# Design review: a helical minibinder against a bacterial lyase

The site on this target, a bacterial protein from the group of lactoylglutathione lyase and related lyases, posed a problem of mixed chemistry. Its strands presented greasy leucine and methionine side chains, while lysine, glutamates and exposed backbone groups lay close by. A binder had to cover the nonpolar surface without leaving those polar groups cut off from both water and a partner.

Target sequence: MKIALTSVPVNNPSEAHTFYTETLGFVSKMYMPEAQLAIVVSPEEPDGTGLLLEPNGNPLSKTYQEGVFKAGLPIIVFGVTDVRQEYERLRAAGVRFTQEPTTAEWGTTAVFDDTCGNLIQIHQA

Starting binder, 65 residues: SVVDQMSEYFRIFVYFFMRQYGVSEETIRRYFKEFIEKHGDDYDEDTDEEEVLREFAKFLKKALQ

Computed backbone of the complex, before any changes:
């Protein structure tokens, strides 16, 4: 069994597609802005799990997203090779971090605002 | 065929539209057959999968209004 597709809610799929591809470095898999359809994949795994940047127009989706964000909880975790390196790169690109790189037993983590309504955790084992 | 070549992309497209519009997969597949019957002569084996699906998205949005 594999995860074929997962999603995060976003305020605007076109703006999210730009941020996730141009700033975060994901690769576009499907992009139909007129249909609000935006799917990205990791360049490390082009045939891997698709990430759907899903419209949050459904009130349940928006309530969930806002609740998770206000609680300061990451909605998803991305694995990276080097969290401190990604932190410096993304900070230089203007990305706002709510948690600077922190090392504990689980590994090194940081948390940033994706400007799409979410907090994202990056993790290095 | 073009439909066979699009099977994975088509499945993702269908899933997205089911969630967006609350319609069944069977309904979307039926509209896709109708779309191909009306516009299929515009496409061949070399047509970009995404181009076909972009045009189908427009057709489907109109059909579901």
């Amino acid at each position: 069994m594999k995860i074929a597709l997962t999603s995060v809610p976003v305020n605007n799929p076109s703006e999210a597609h730009t941020f996730y591809t141009e700033t975060l470095g994901f690769v576009s898999k499907m992009y139909m802005p007129e249909a609000q359809l935006a799917i990205v994949v990791s360049p490390e795994e082009p045939d891997g799990t698709g990430l759907l940047l899903e419209p949050n127009g459904n009130p349940l989706s928006k309530t969930y997203q806002e609740g998770v964000f206000k609680a300061g909880l990451p909605i998803i975790v991305f694995g990276v090779t080097d969290v401190r390196q990604e932190y410096e790169r993304l900070r230089a690109a203007g990305v706002r971090f709510t948690q600077e790189p922190t090392t504990a037993e689980w590994g090194t983590t940081a948390v940033f605002d994706d400007t799409c309504g979410n907090l994202i955790q990056i993790h290095q084992a | 065929s073009v439909v066979d070549q699009m099977s994975e992309y088509f499945r993702i497209f269908v899933y997205f539209f089911m969630r967006q519009y609350g319609v069944s997969e069977e309904t979307i597949r039926r509209y896709f057959k109708e779309f191909i019957e009306k516009h299929g002569d515009d496409y061949d084996e070399d047509t970009d999968e995404e181009e076909v699906l972009r045009e189908f998205a427009k057709f489907l949005k109109k059909a579901l209004q």

In the starting model, the binder's helix 1 made most of the contacts. Its Ile12, Phe13, Tyr15, Phe16 and Phe17 formed a largely nonpolar face, flanked by salt bridges from binder Glu8 to target Lys29 and from binder Arg19 to target Glu54. Helix 3 lay along the target's Tyr31, Met32 and Glu34.

All structures and binding effects described here came from computation, not from measurement. Each variant was made from the running best, initially the starting design, and compared with it.

## 1. R19G

For the binder carrying R19G, association with the target was predicted to be less favorable than for the running best. Arg19, on helix 1, had lain against target Glu54 and formed a salt bridge with it. The glycine variant could not be placed on the target reliably, so its contacts were unknown. Losing the charge pair was a plausible cause, although glycine also tends to destabilize helices. The replacement was dropped.

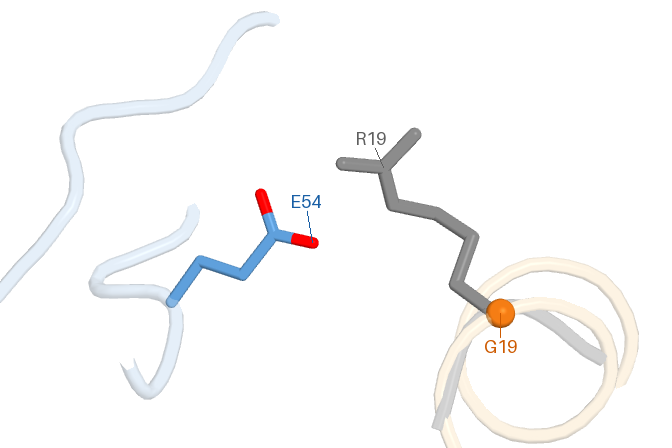
R19G beside target Glu54, with the old side chain in gray, the new residue in orange and the target in blue. In every panel, a dashed line is a polar contact in that particular model; the text follows the consensus of the predictions, so the two can differ.

## 2. E37D

The E37D variant was expected to bind about as tightly as the running best. Position 37 sat on the binder's helix 2, where neither glutamate nor the shorter aspartate made lasting contact with the target. Keeping the charge at a position off the interface probably left the target little to respond to, and the starting design stayed.

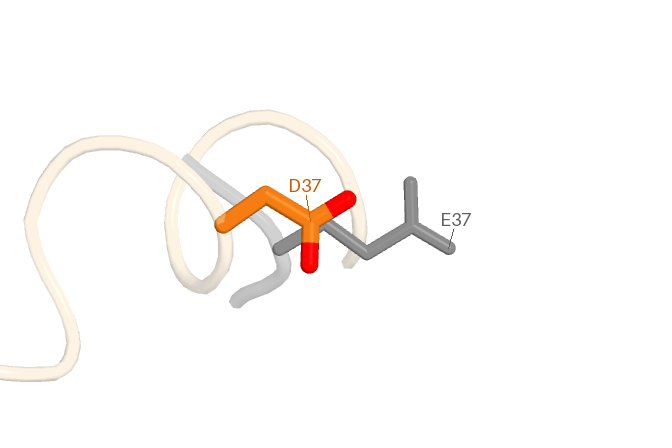
E37D, with no target residue near enough to be drawn.

## 3. F16V

F16V brought no predicted gain and no loss. On helix 1, Phe16 had spread across target Gln36, Leu37, Leu52 and Pro55, whereas the smaller valine reached only the leucines.

Helix 3 also changed its contacts. Binder Glu50 traded its hydrogen bond to the backbone of target Tyr31 for contact with Met32, binder Arg54 formed a salt bridge with target Glu34, and binder Ala57 met target Ala35. These additions may have offset the missing ring. Phe16 was retained.

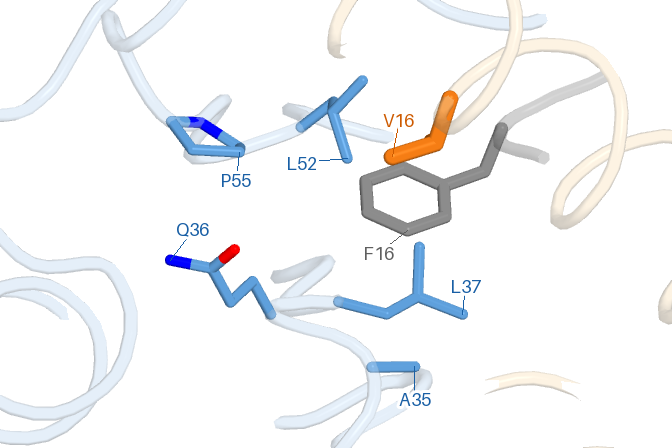
F16V among target Ala35, Gln36, Leu37, Leu52 and Pro55.

## 4. E50F

For E50F, the computed change in binding was essentially none. Glu50, on helix 3, had hydrogen-bonded to the backbone of target Tyr31. Phenylalanine instead rested on target Met30 and Met32, and binder Arg54 gained contact with target Glu34. Aromatic rings generally sit well against methionine, so the new packing may have roughly repaid the lost hydrogen bond. The replacement was not kept.

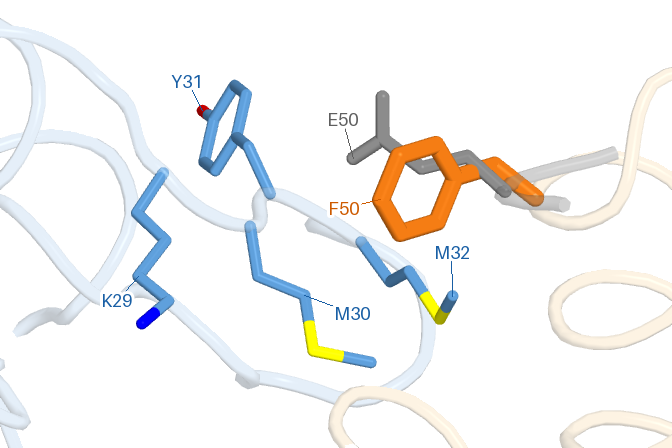
E50F beside target Lys29, Met30, Tyr31 and Met32.

## 5. R54K

Relative to the running best, R54K gave an equivalent binder in the model. At this helix 3 position, arginine and lysine both leaned on target Met32. Each carries a positive charge at the end of a hydrocarbon stem, and either stem apparently served. The starting design remained the running best.

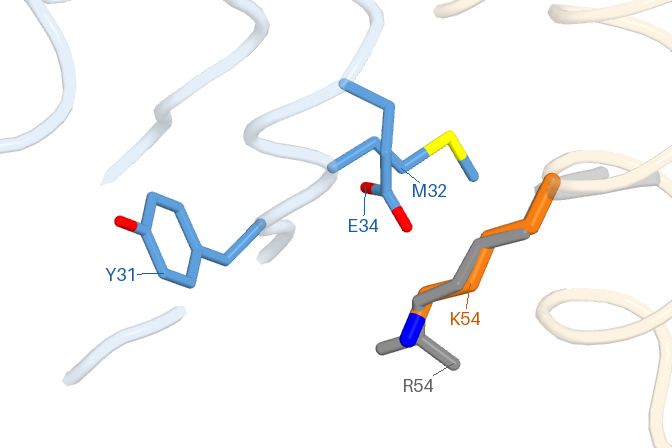
R54K near target Tyr31, Met32 and Glu34.

## 6. F13W, A57Q and K61R

With F13W, A57Q and K61R together, predicted association was disfavored relative to the running best. Phe13 on helix 1 had covered target Met32. On helix 3, Ala57 had only grazed target Ala35, and Lys61 had hydrogen-bonded to the backbone of target Glu34.

The variant yielded no dependable bound structure. Every replacement added bulk, so crowding was a reasonable guess, but no single one could be blamed. All three were dropped.

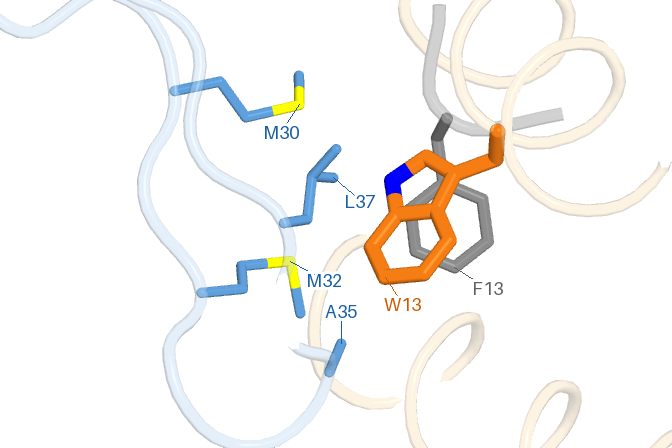
F13W among target Met30, Met32, Ala35 and Leu37.

## 7. Y15V, F16Q and F17L

Taken together, Y15V, F16Q and F17L were expected to make the binder hold the target less tightly. They removed three consecutive aromatic rings from helix 1. Val15 lost the tyrosine's contact with target Leu5, and Leu17 lost the phenylalanine's contact with target Ala35. Gln16 still touched target Pro55 and hydrogen-bonded to the backbone of Gln36, but no longer covered Leu37 or Leu52.

Elsewhere, binder Ile12 moved from target Met30 to Ile39, binder Phe13 reached target Leu37, and binder Arg19 gained a backbone hydrogen bond with target Asn58. Helix 3 lost contacts at positions 50 and 54. The gains apparently fell short of the losses, and the variant was set aside.

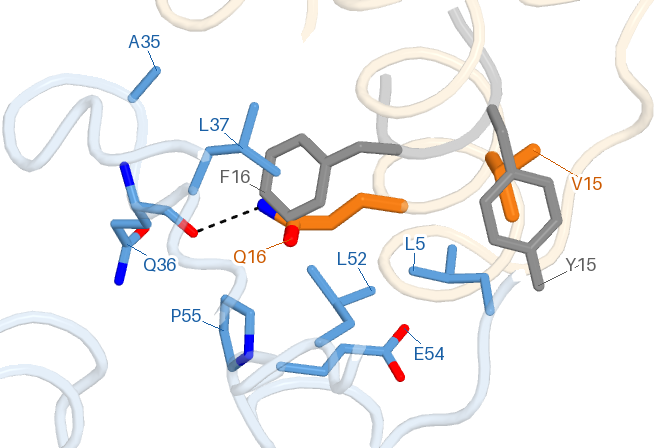
F16Q and Y15V with target residues including Leu5, Gln36, Leu37, Leu52 and Pro55.

## 8. E26S, E50L and R54E

The variant with E26S, E50L and R54E was a keeper, predicted to bind the target better. Position 26 on helix 2 had no stable target contact before or after. On helix 3, Leu50 gave up the hydrogen bond to the backbone of target Tyr31 and settled against Met30, while the binder's new Glu54 kept the arginine's contact with target Met32. Binder Ile12 also reached target Ile39.

Leucine against methionine offered an attractive explanation, since it is cheaper to bury than a carboxylate. It was never tested alone, however, and phenylalanine at the same position had brought no gain. The credit belonged to the set, and all three replacements entered the running best.

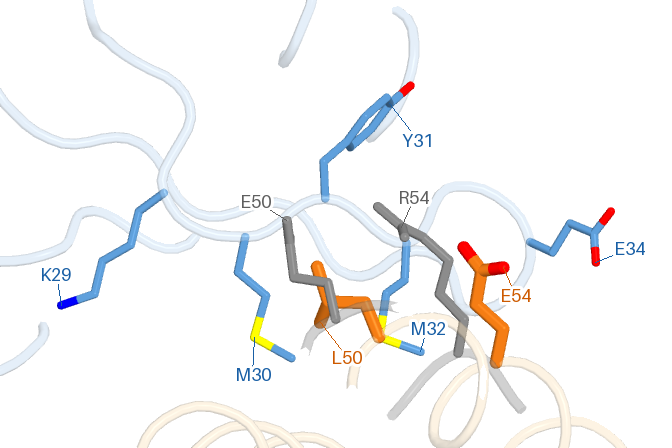
E50L and R54E beside target Lys29, Met30, Tyr31, Met32 and Glu34.

## 9. Y15F

Y15F registered no appreciable change in computed binding. With or without its hydroxyl, the ring at this helix 1 position lay on target Leu5, which suggested that the contact depended on the ring's nonpolar surface. Tyr15 stayed.

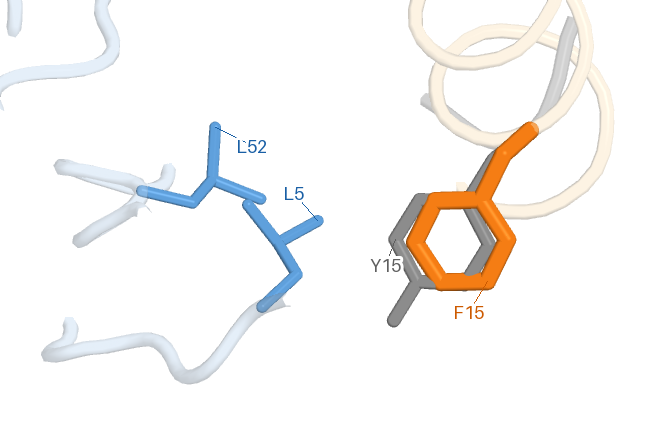
Y15F next to target Leu5 and Leu52.

## 10. F16Y

Compared with the running best, F16Y was modelled as an equally good binder. Tyrosine kept the contacts from helix 1 to target Gln36, Leu37 and Leu52, exchanged Pro55 for Ala35, and hydrogen-bonded to the backbone of Ala35 and Gln36. A salt bridge between binder Lys58 and target Glu34 disappeared. That loss, along with the cost of stripping water from a hydroxyl, may have cancelled the benefit of the new bonds. Phe16 was kept.

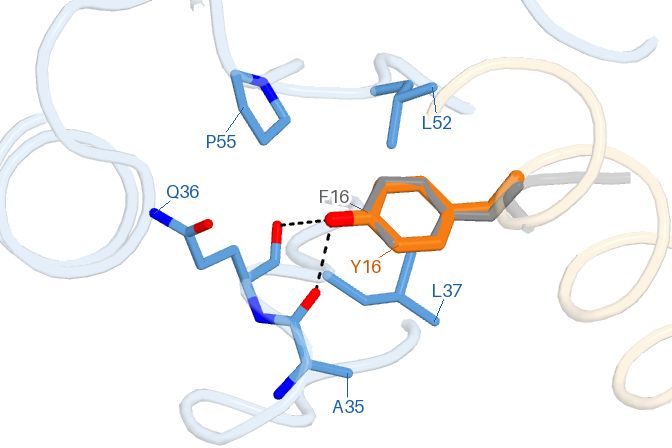
F16Y among target Ala35, Gln36, Leu37, Leu52 and Pro55.

## 11. L53E

For the binder carrying L53E, association was predicted to be strongly disfavored. Leu53, on helix 3, had pressed against target Met32, the same side chain that binder Phe13 approached from helix 1. With glutamate there, no trustworthy binding arrangement emerged. The likely reason was that a charge had been put where the interface needed nonpolar packing. The replacement was discarded.

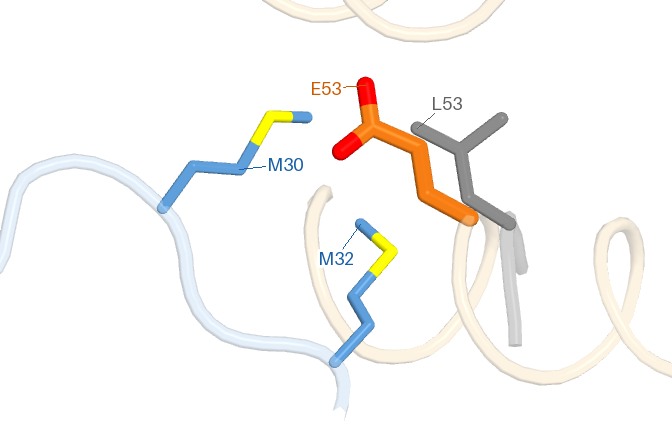
L53E beside target Met30 and Met32.

## 12. Q20N

On its own, Q20N was expected to give tighter binding than the running best. Gln20, on helix 1, had hydrogen-bonded to target Glu54 and touched Pro55. Asparagine preserved both interactions and also nestled against that glutamate.

Nearby, binder Phe16 and Tyr21 gained contact with target Ala35, and Tyr21 hydrogen-bonded to its backbone, although the salt bridge from binder Lys58 to target Glu34 was lost. An amide shorter by one methylene may have let this part of the helix sit closer. Q20N was carried forward.

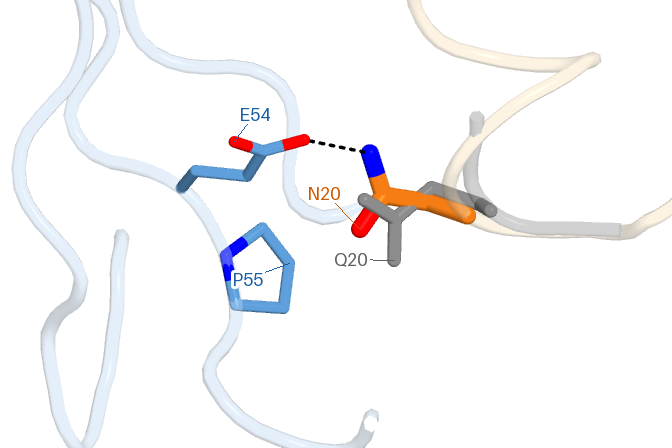
Q20N next to target Glu54 and Pro55.

## 13. E8Q, R19E and N20Y

The variant with E8Q, R19E and N20Y was one to drop, with far worse predicted binding. These helix 1 replacements removed the salt bridge to target Lys29 and both the salt bridge and the hydrogen bond to target Glu54. The binder shifted on the target, bringing Gln8 to target Ala4 and Tyr20 to target Glu34 and Ala35, while Glu19 found no lasting partner.

Binder Ile12 slid from target Met30 to Leu5, which binder Tyr15 no longer touched. Binder Tyr9 met target Ile39, and binder Tyr21 lost its hydrogen bond. The original polar residues may have held the helix in register, and Glu19 could have been repelled by target Glu54, but the separate effects were not resolved.

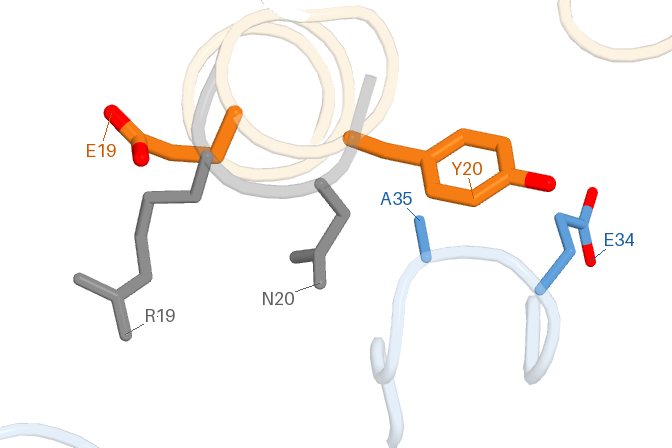
N20Y and R19E with target Glu34 and Ala35, the old binder superimposed on the new pose.

## 14. F16I

For F16I, the computed change in binding was a large decrease. Phe16 had spanned target Ala35, Gln36, Leu37, Leu52 and Pro55, and the isoleucine variant could not be positioned with any certainty.

Loss of the ring alone was an inadequate explanation, because valine, which is also branched at the beta carbon, had been tolerated in the starting design. The intervening replacements may have made the binder more dependent on the ring, or isoleucine may have fitted differently. The contacts did not settle the matter, and Phe16 stayed.

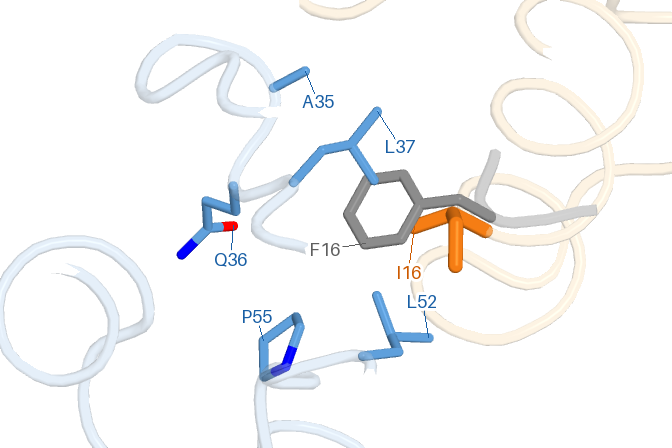
F16I among target Ala35, Gln36, Leu37, Leu52 and Pro55.

## 15. D48E

Relative to the running best, D48E left predicted affinity about the same. The position lay in a binder loop, and neither acid engaged the target consistently, so the extra methylene presumably had little to act on. It was not adopted.

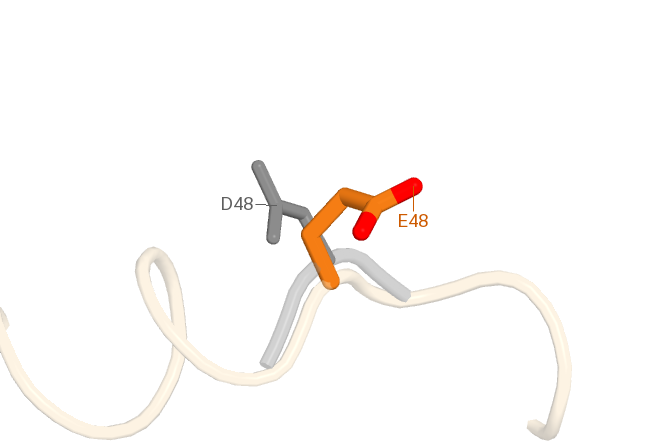
D48E, with no target residue close enough to appear.

## 16. K61L

With K61L, modelled association was favored over that of the running best. Lys61, on helix 3, had hydrogen-bonded to the backbone of target Glu34 and touched Ala35. Leucine gave up the hydrogen bond and fitted against both residues. It probably covered the alanine methyl group and the nonpolar part of the glutamate without the cost of partly burying a charge. K61L joined the running best.

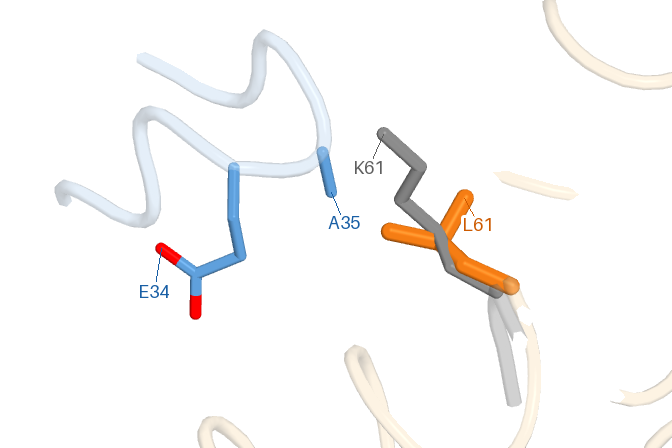
K61L beside target Glu34 and Ala35.

## 17. E54K

Taken alone, E54K was predicted to bind about as tightly as the running best. The binder's Glu54, on helix 3, had sat near the like charge of target Glu34. Lysine removed that pairing and lay against target Met32.

The absence of a gain suggested that the repulsion was weak, perhaps screened by water. It also argued against the negative charge having driven the improvement in variant 8. The binder kept Glu54.

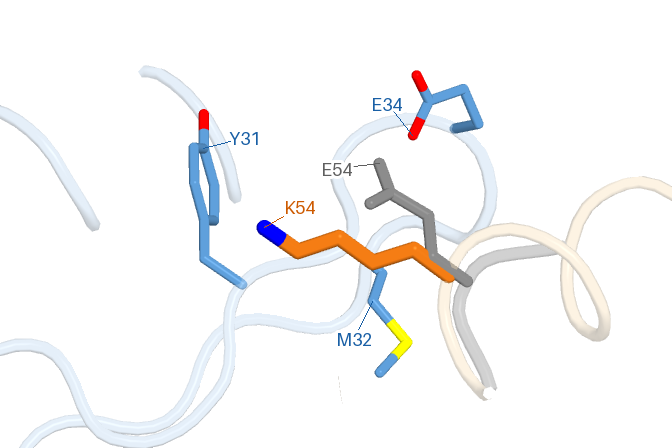
E54K near target Tyr31, Met32 and Glu34.

## 18. L61M

The L61M variant neither gained nor lost predicted affinity. Methionine kept the contact from helix 3 to target Ala35 but not the one to Glu34, while binder Ala57 closed on target Met32. The position seemed to accept either nonpolar side chain, and Leu61 remained.

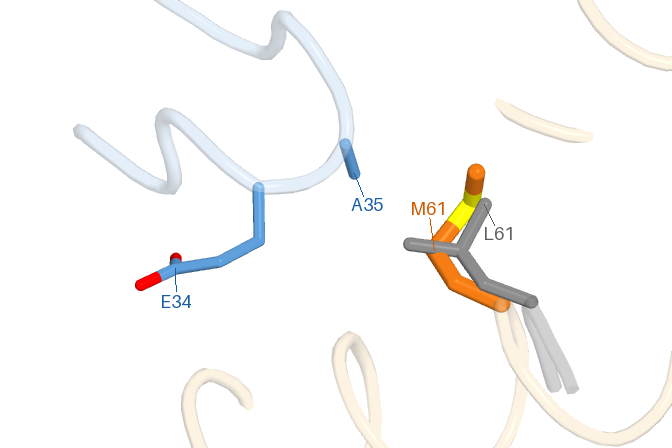
L61M beside target Glu34 and Ala35.

## 19. Y9E, F17Y and A57E

For Y9E, F17Y and A57E together, computed binding fell sharply. On helix 1, Tyr9 had lain across target Lys29 and Met30, whereas Glu9 touched only Met30. Tyr17 met target Ala35 as phenylalanine had.

On helix 3, Ala57 had just brushed target Met32 and Ala35. Glu57 pressed on both and hydrogen-bonded to the Ala35 backbone, but brought its charge close to target Glu34. Binder Lys58 lost contact with that glutamate, and binder Ile12 gained target Ile39. A confined carboxylate beside another acid and the loss of the Tyr9 ring were both plausible causes, though neither was isolated. The variant was dropped.

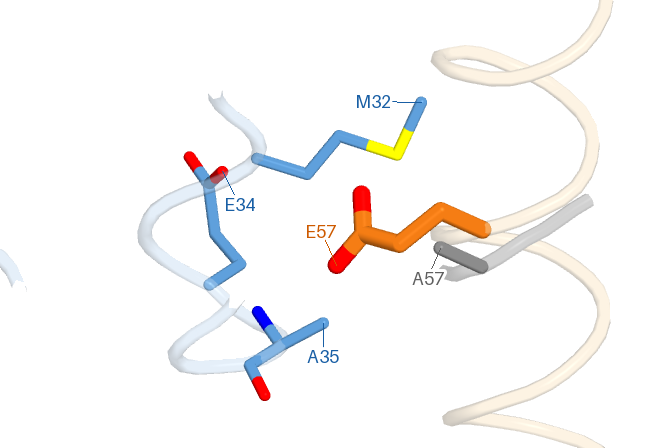
A57E among target Met32, Glu34 and Ala35.

## The final design and what the target favored

The best design overall was variant 16, which carried Q20N, E26S, E50L, R54E and K61L. It was predicted to bind far better than the starting design, and its interface was modelled with confidence.

Final sequence: SVVDQMSEYFRIFVYFFMRNYGVSESTIRRYFKEFIEKHGDDYDEDTDELEVLEEFAKFLLKALQ

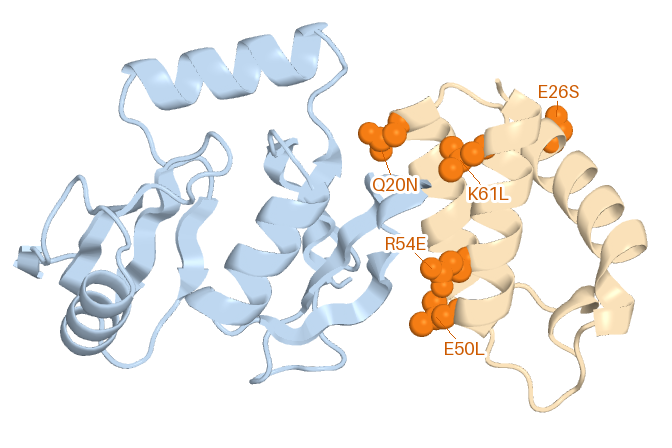
The whole final complex, with the target in pale blue, the binder in pale orange and the side chains that differ from the start as orange spheres.

The predictions favored a nonpolar core built from helices 1 and 3. Binder Tyr9, Ile12 and Leu50 covered target Met30, while binder Phe13 and Leu53 covered target Met32. Position 16 lay over target Leu37 and Leu52 and was safest as phenylalanine or tyrosine, although valine passed in the starting design. Either ring served at position 15, against target Leu5. Target Ala35 was met by binder Phe17, Tyr21 and position 61, where leucine was favored over lysine and methionine did about as well as leucine.

Around that core, the favored design had matched polar partners: an acid at binder position 8 for target Lys29, and arginine at 19 with a short amide at 20 for target Glu54. Binder position 54 tolerated either charge, and conservative replacements at 37 and 48 made no evident difference.

The predictions argued against a carboxylate at binder position 53, glycine at 19 and isoleucine at 16. From combined replacements only, they also argued against stripping the rings from positions 15 to 17, disrupting the polar partners at 8, 19 and 20, enlarging 13, 57 and 61 together, and placing acids at 9 and 57. Extra hydrogen bonds did not by themselves improve predicted binding, which was best where close nonpolar packing came with the flanking polar contacts of helix 1 intact.